# A helical minibinder against ribonuclease P protein

The target was the protein component of ribonuclease P from Methyloversatilis, an enzyme that trims precursor tRNA.

Target sequence: MTAGSTSPASHGNFAFRPEYRLRKTDEFSSVFALRRTQRSRHFVIHHGPSAIGGARLGVVVAKRHLKRANARNLVKRVAREAFRHLRSELKPLDIVLRLNARPDSLDRHHLRTELDALLCRVRRPDDKAATETAR

Starting binder, 69 residues: PDEEVDLLMDQIEYLIERLEGSENEESQEKAKEFSEEYGEIVKKIEKDPDPEDIKKLIKLYEEIAKFLQ

A model of the two together, with the target as the first chain:
Amino acid sequence: MTAGSTSPASHGNFAFRPEYRLRKTDEFSSVFALRRTQRSRHFVIHHGPSAIGGARLGVVVAKRHLKRANARNLVKRVAREAFRHLRSELKPLDIVLRLNARPDSLDRHHLRTELDALLCRVRRPDDKAATETAR
Amino acid sequence: PDEEVDLLMDQIEYLIERLEGSENEESQEKAKEFSEEYGEIVKKIEKDPDPEDIKKLIKLYEEIAKFLQ
């Protein structure tokens, strides 16, 4: 008897649902116009208030930073994975993530560590409302 | 290039990527045309920065944005 029979749709790739994704041109432009940014070594995120009350992500990996399509797709995939993993902890922002410098390495672990750290900077304050209210 | 030109380039590239990802064949064809024009302008800017080439980037952005309306 195999133990793997209890995972219906557990890996169905529903992690990046359409409503979590920035897609429209005006949505990207609106975020860029706000000029609110956070930067890491190779990435920058632009952010603004979310239209849906929860975090959404758009990813831009410009050809001028990475010429090969497979490299750009790897970066996009790792960014979306990092976002999906952290989404429930993020402030309700529309976020556009851009590659802003050629990475030293395309190692998924190094990329993921940097992206996690960057996204964590727009994490919601944790559950400290009771402590601050008691002041 | 400075931050304003960098952002303009990234805005153009994101619009082109939207067209490349479209199921519409006309949009994919326009993406090729816009991408070629963008590449030519960027090559000139990287070689010898000229305000006229930055104006060409702005015009290109506006053309792509109009097409996407």

The starting design leaned mainly on its first helix. Its L7 and Q11 rested against target F32, Y14 against target F28 and V60, and L15 against target T25. Around these, its acidic E4, D6, D10, E17 and E20 formed salt bridges with the target's arginines and lysines. From the third helix, Y61 hydrogen-bonded to target S29.

Every verdict on binding here comes from assessing a predicted complex, so structures and outcomes alike were computed, not measured. Each variant was made from, and compared with, the best design so far, called the working design.

## 1. E20A and S35R

The binder's E20 formed a salt bridge with target K63, which S35, on the second helix, only grazed. With alanine and arginine in their places, predicted binding was reduced, and the variant was dropped. It had no dependable placement on the target, so the effects of removing a carboxylate and adding a positive charge could not be separated.

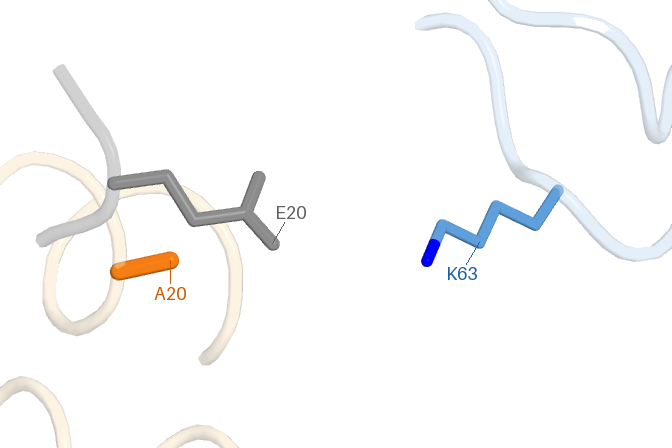
E20A beside target K63, with the old side chain gray, the new one orange and target residues blue. Each close-up shows one of several predicted models, with close polar atoms joined by dashes; the text counts only contacts that most of the models share.

## 2. E13Q and E20K

Along with reversing the charge at position 20, this variant neutralized E13, which lay against target A62 and hydrogen-bonded to the backbone of K63. It was predicted to bind far worse and was set aside. No clear binding mode emerged. Both swaps made the binder less negative, plausibly a handicap beside target K63 and R64.

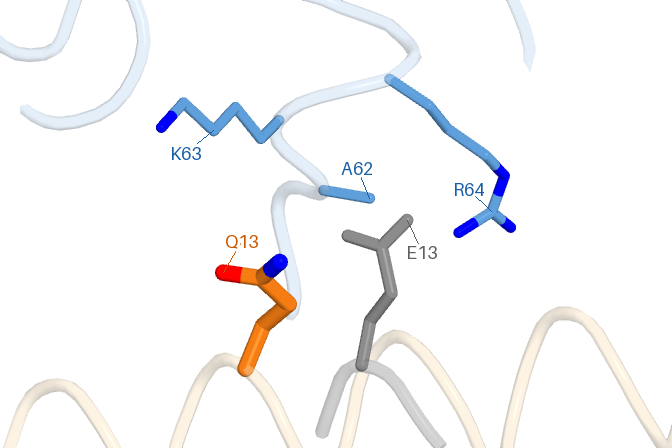
E13Q with target A62, K63 and R64.

## 3. L8T and A65M

Neither L8 on the first helix nor A65 on the third had a steady contact with the target. Predicted binding improved, and this variant became the working design.

T8 still made no lasting contact, whereas M65 reached target T25. Methionine's long, flexible side chain probably covered surface that alanine could not, although the swaps were not tested apart. The gain came despite the loss of the salt bridge between binder E20 and target K63, suggesting that this bridge was dispensable.

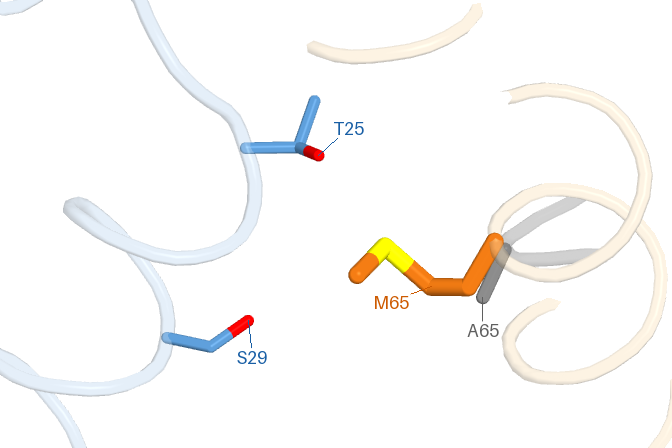
A65M with target T25 and S29.

## 4. L15W and E20R

The binder's L15 touched target T25, while E20 now only brushed target K63. The variant was predicted to bind far better, and both swaps were carried into the working design.

W15 spread across target K24, T25 and F28, and binder L68 also came to rest on T25. R20 had no steady partner. Tryptophan was therefore the likelier source of the gain: its broad ring can cover an aromatic neighbor and the hydrocarbon part of a lysine at once.

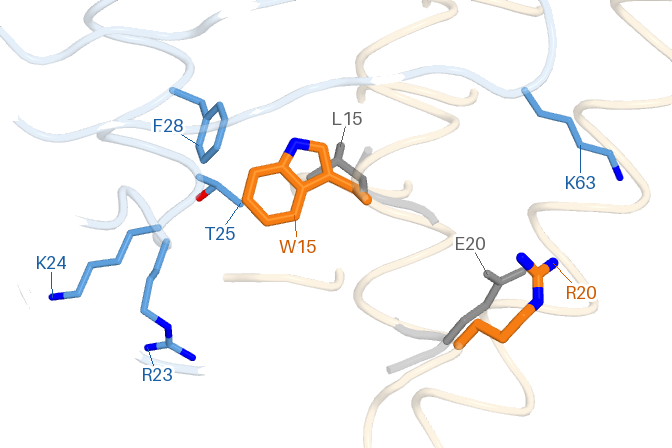
L15W and E20R with target R23, K24, T25, F28 and K63.

## 5. E4K and Q11E

Near the start of the first helix, E4 paired with target R35, and Q11 lay against target F32. Swapping both sharply reduced predicted binding, so the working design stayed.

K4 put a positive charge close to R35, while E11 still touched F32. Binder E13 gained a contact with target R64. Turning attraction into repulsion probably hurt, as may holding a carboxylate against a nonpolar ring.

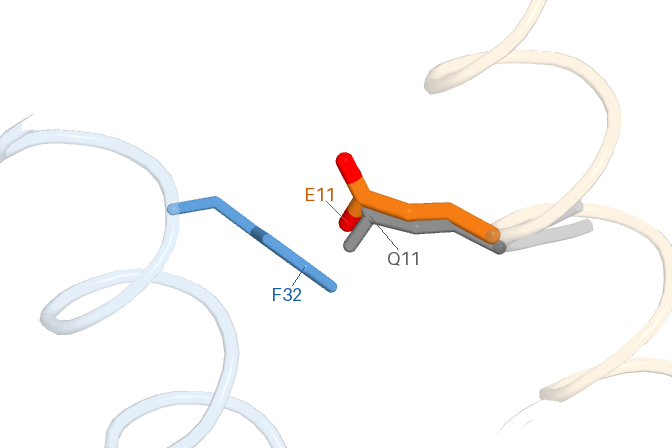
Q11E with target F32.

## 6. D10R and Y61I

In the working design, D10 formed salt bridges with target R64 and R98, hydrogen-bonded to H65 and touched A62. Binder Y61 by now only skimmed target S29. This pair was predicted to bind much worse and was not kept.

The modelled placement became unreliable. Suspicion fell mainly on R10, which brought a long, positive side chain to a site flanked by target arginines.

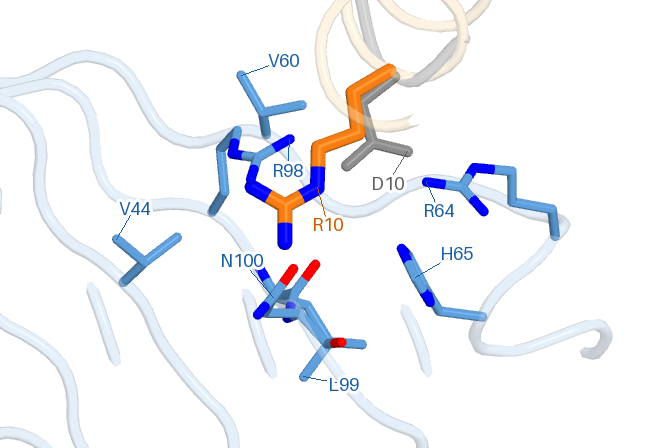
D10R, with the designs superposed, among target V44, V60, R64, H65, R98, L99 and N100.

## 7. W15F and L68A

Both swaps shrank side chains around target T25: W15 covered it together with K24 and F28, and L68 met it from the third helix. Predicted binding fell steeply, and both original residues stayed.

F15 kept T25 and F28 but no longer reached K24, and A68 scarcely met T25. Thinner coverage of this patch was the likely cause, with the share of each swap unknown.

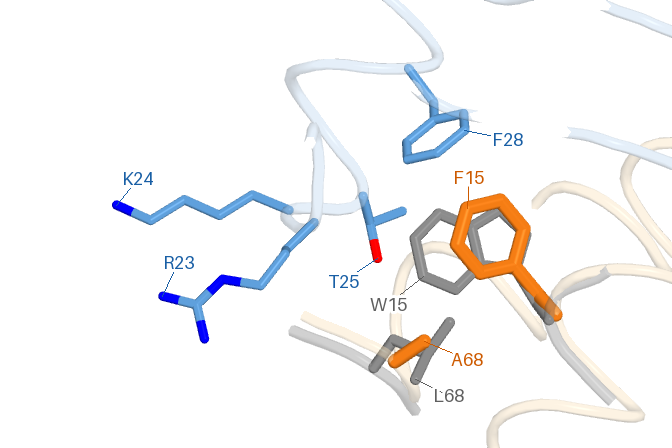
W15F and L68A with target R23, K24, T25 and F28.

## 8. D10Y and R18Q

Tyrosine replaced D10, the partner of target R64 and R98. Glutamine replaced R18, which hydrogen-bonded to the backbone of target R23 despite lying near its like charge. The variant was predicted to bind far worse and was discarded.

Its position on the target was uncertain. Any relief from repulsion at position 18 apparently could not offset the rest, including a bulky, neutral ring in place of a compact acid.

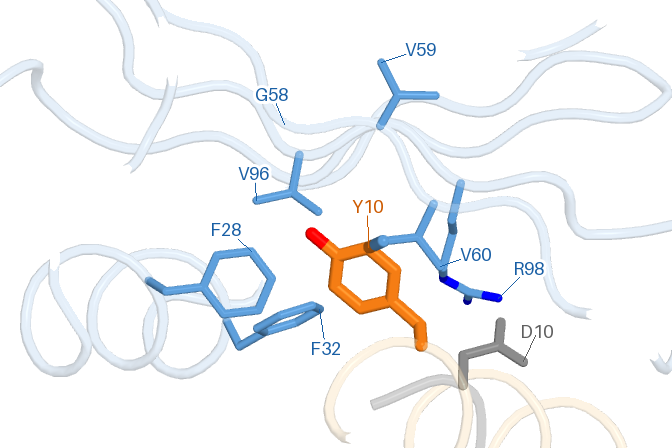
D10Y with target F28, F32, G58, V59, V60, V96 and R98.

## 9. E3A and M65F

The binder's E3 formed a salt bridge with target R39, and M65 leaned on target T25. A large drop in predicted binding ruled this variant out.

No trustworthy arrangement was found, leaving the cause open. Alanine could not keep the bridge, and a rigid phenyl ring may have fitted less readily than methionine.

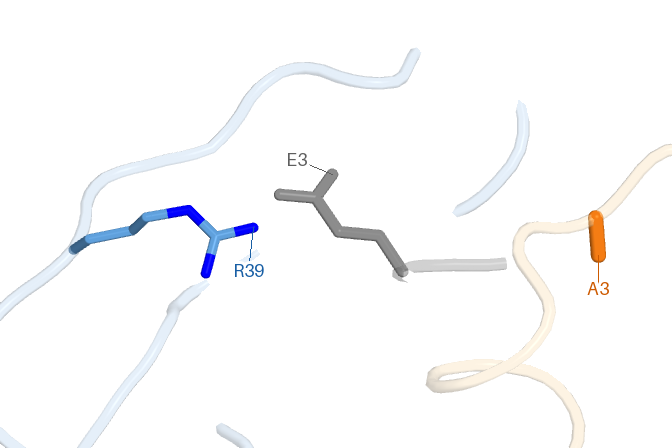
E3A, with the designs superposed, beside target R39.

## 10. D10R and Y61F

Arginine again displaced D10 from between target R64 and R98, while Y61, in marginal contact with target S29, lost only its hydroxyl. Predicted binding was greatly reduced, and neither swap was retained.

The binder sat differently, with R10 hydrogen-bonded to target T25 and F61 against target F32. That even a conservative partner swap gave this result pointed toward R10, probably repelled from the site that aspartate had occupied.

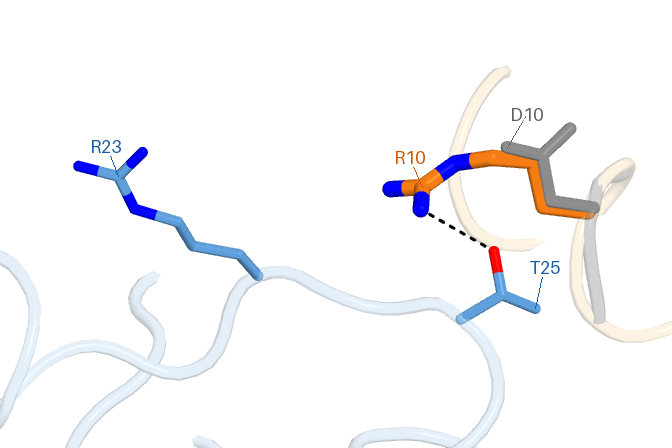
D10R, with the designs superposed, beside target R23 and T25.

## 11. D10W and E13P

These positions lay about a helical turn apart. D10 engaged target R64, H65 and R98, while E13 touched target A62 and K63 and bonded to the latter's backbone. The variant was predicted to bind much worse, leaving the working design in place.

The complex had no well-defined geometry. Tryptophan offered bulk without charge, and proline, lacking a backbone NH, may have disturbed the binding helix itself.

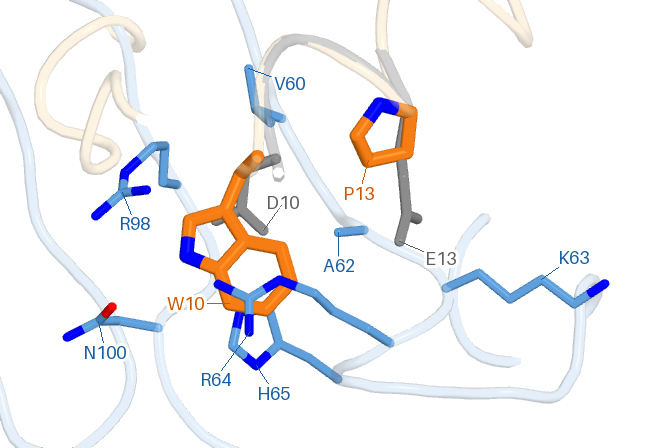
D10W and E13P, with the designs superposed, among target V60, A62, K63, R64, H65, R98 and N100.

## 12. D10M and W15I

Aliphatic side chains replaced both D10, with its salt bridges, and W15, with its cover of target K24, T25 and F28. Predicted binding dropped heavily, and the pair was abandoned.

The binder adopted another orientation, with M10 among target V31, L34, H46, V96 and R98, and I15 against target F28 and F32. These largely nonpolar contacts evidently did not repay the loss of the original ones.

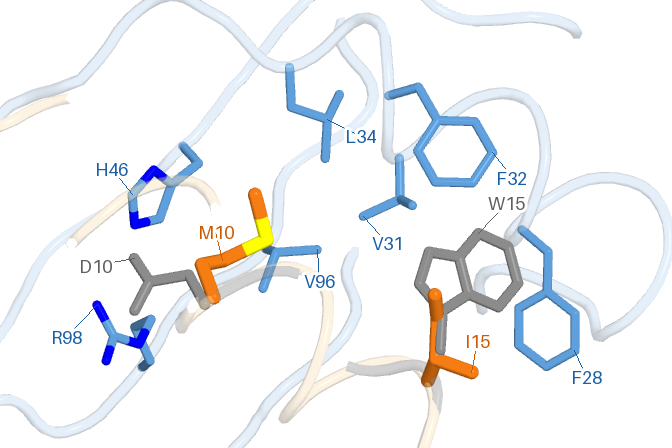
D10M and W15I, with the designs superposed, among target F28, V31, F32, L34, H46, V96 and R98.

## 13. D10S and E13D

These swaps were milder. Serine replaced D10 at target R64 and R98, and aspartate shortened E13, which had reached the backbone of target K63. The variant was predicted to bind far worse and went no further.

The binder shifted. S10 hydrogen-bonded to R98, and D13 traded the K63 backbone for a salt bridge with R64. Binder D6 gained a bridge to R98 but no longer nestled against R64, and W15 lost target K24. Other acids thus took up the arginines, seemingly at the expense of the overall fit.

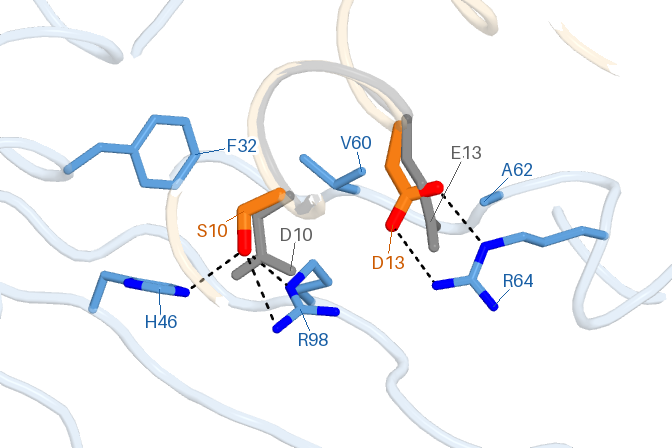
D10S and E13D, with the designs superposed, among target F32, H46, V60, A62, R64 and R98.

## 14. M9L and E13R

The binder's M9 lay against target R64, and E13 against target A62 and K63. With leucine and arginine there, predicted binding was much reduced, so neither was adopted.

No placement could be trusted. A positive charge facing this basic stretch was the more obvious liability, though branched leucine may also have suited R64 less well.

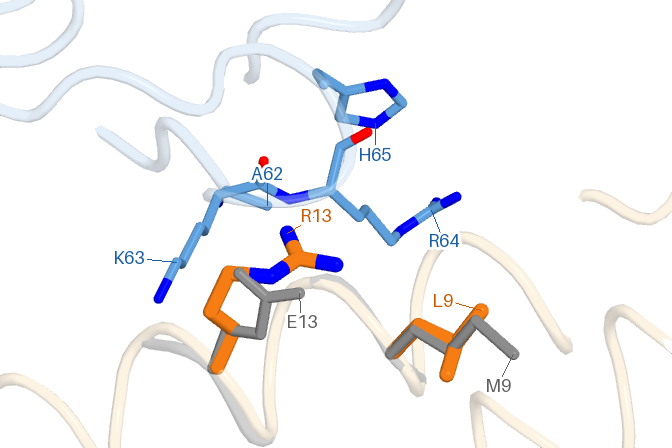
E13R and M9L, with the designs superposed, beside target A62, K63, R64 and H65.

## 15. E3R and D6H

E3 paired with target R39, while D6 held target R64 through a salt bridge, a backbone hydrogen bond and close packing. This variant was predicted to bind worse and was passed over.

R3 still touched R39, now with like charges close together, and H6 kept only the packing with R64. Contact without charge complementarity appeared to be worth less.

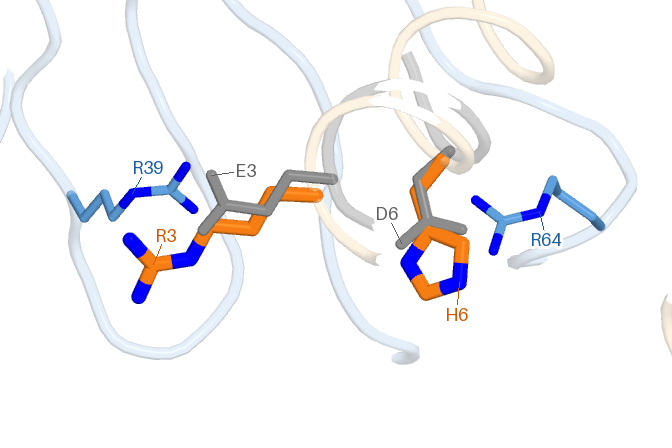
D6H and E3R with target R39 and R64.

## 16. L7M and K55R

L7 fitted against target F32, H46 and R98, whereas K55, on the third helix, had no steady target contact. Predicted binding was reduced, and the working design stood.

M7 kept F32 and H46 but lost R98, and R55 remained unengaged. Branched leucine probably filled this spot better than linear methionine.

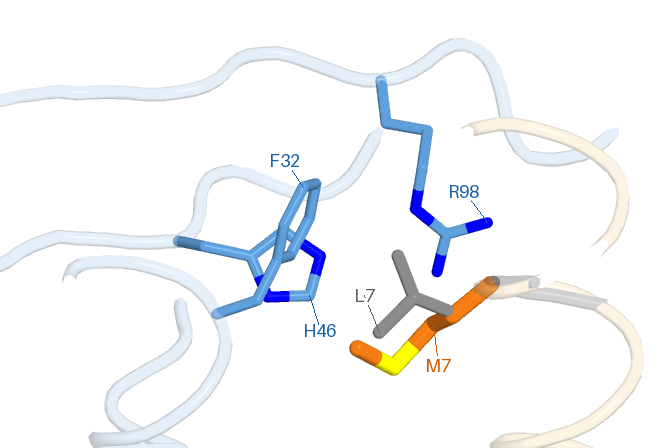
L7M with target F32, H46 and R98.

## The resulting design

The best design overall was variant 4, carrying L8T, L15W, E20R and A65M. It was predicted to bind far better than the start, with a confidently modelled interface.

Final sequence: PDEEVDLTMDQIEYWIERLRGSENEESQEKAKEFSEEYGEIVKKIEKDPDPEDIKKLIKLYEEIMKFLQ

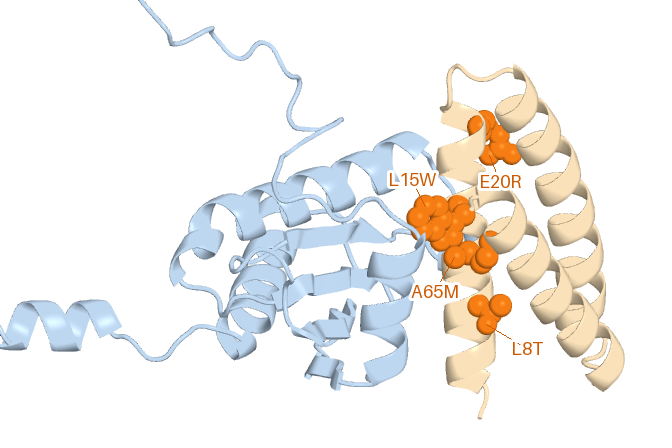
The whole final complex, with the target pale blue, the binder pale orange and side chains that differ from the start as orange spheres.

## What this target wants

Because the swaps came in pairs, preferences at single positions remained inferences. The predictions favored acids along the binder's first helix: E3 for target R39, E4 for R35, D6 for R64 and, most consistently, D10 between R64 and R98. At position 13 they favored glutamate, long enough to reach the target's K63 backbone.

They also favored generous nonpolar cover of target K24, T25 and F28, from W15 backed by M65 and L68, and leucine at position 7 against target F32, H46 and R98. Binder M9, Q11, Y14 and R18 completed the interface, while position 20 needed no acid.

The changes to avoid, by these predictions, were neutralizing or reversing the interface acids, putting proline in the binding helix, and shrinking the side chains around target T25.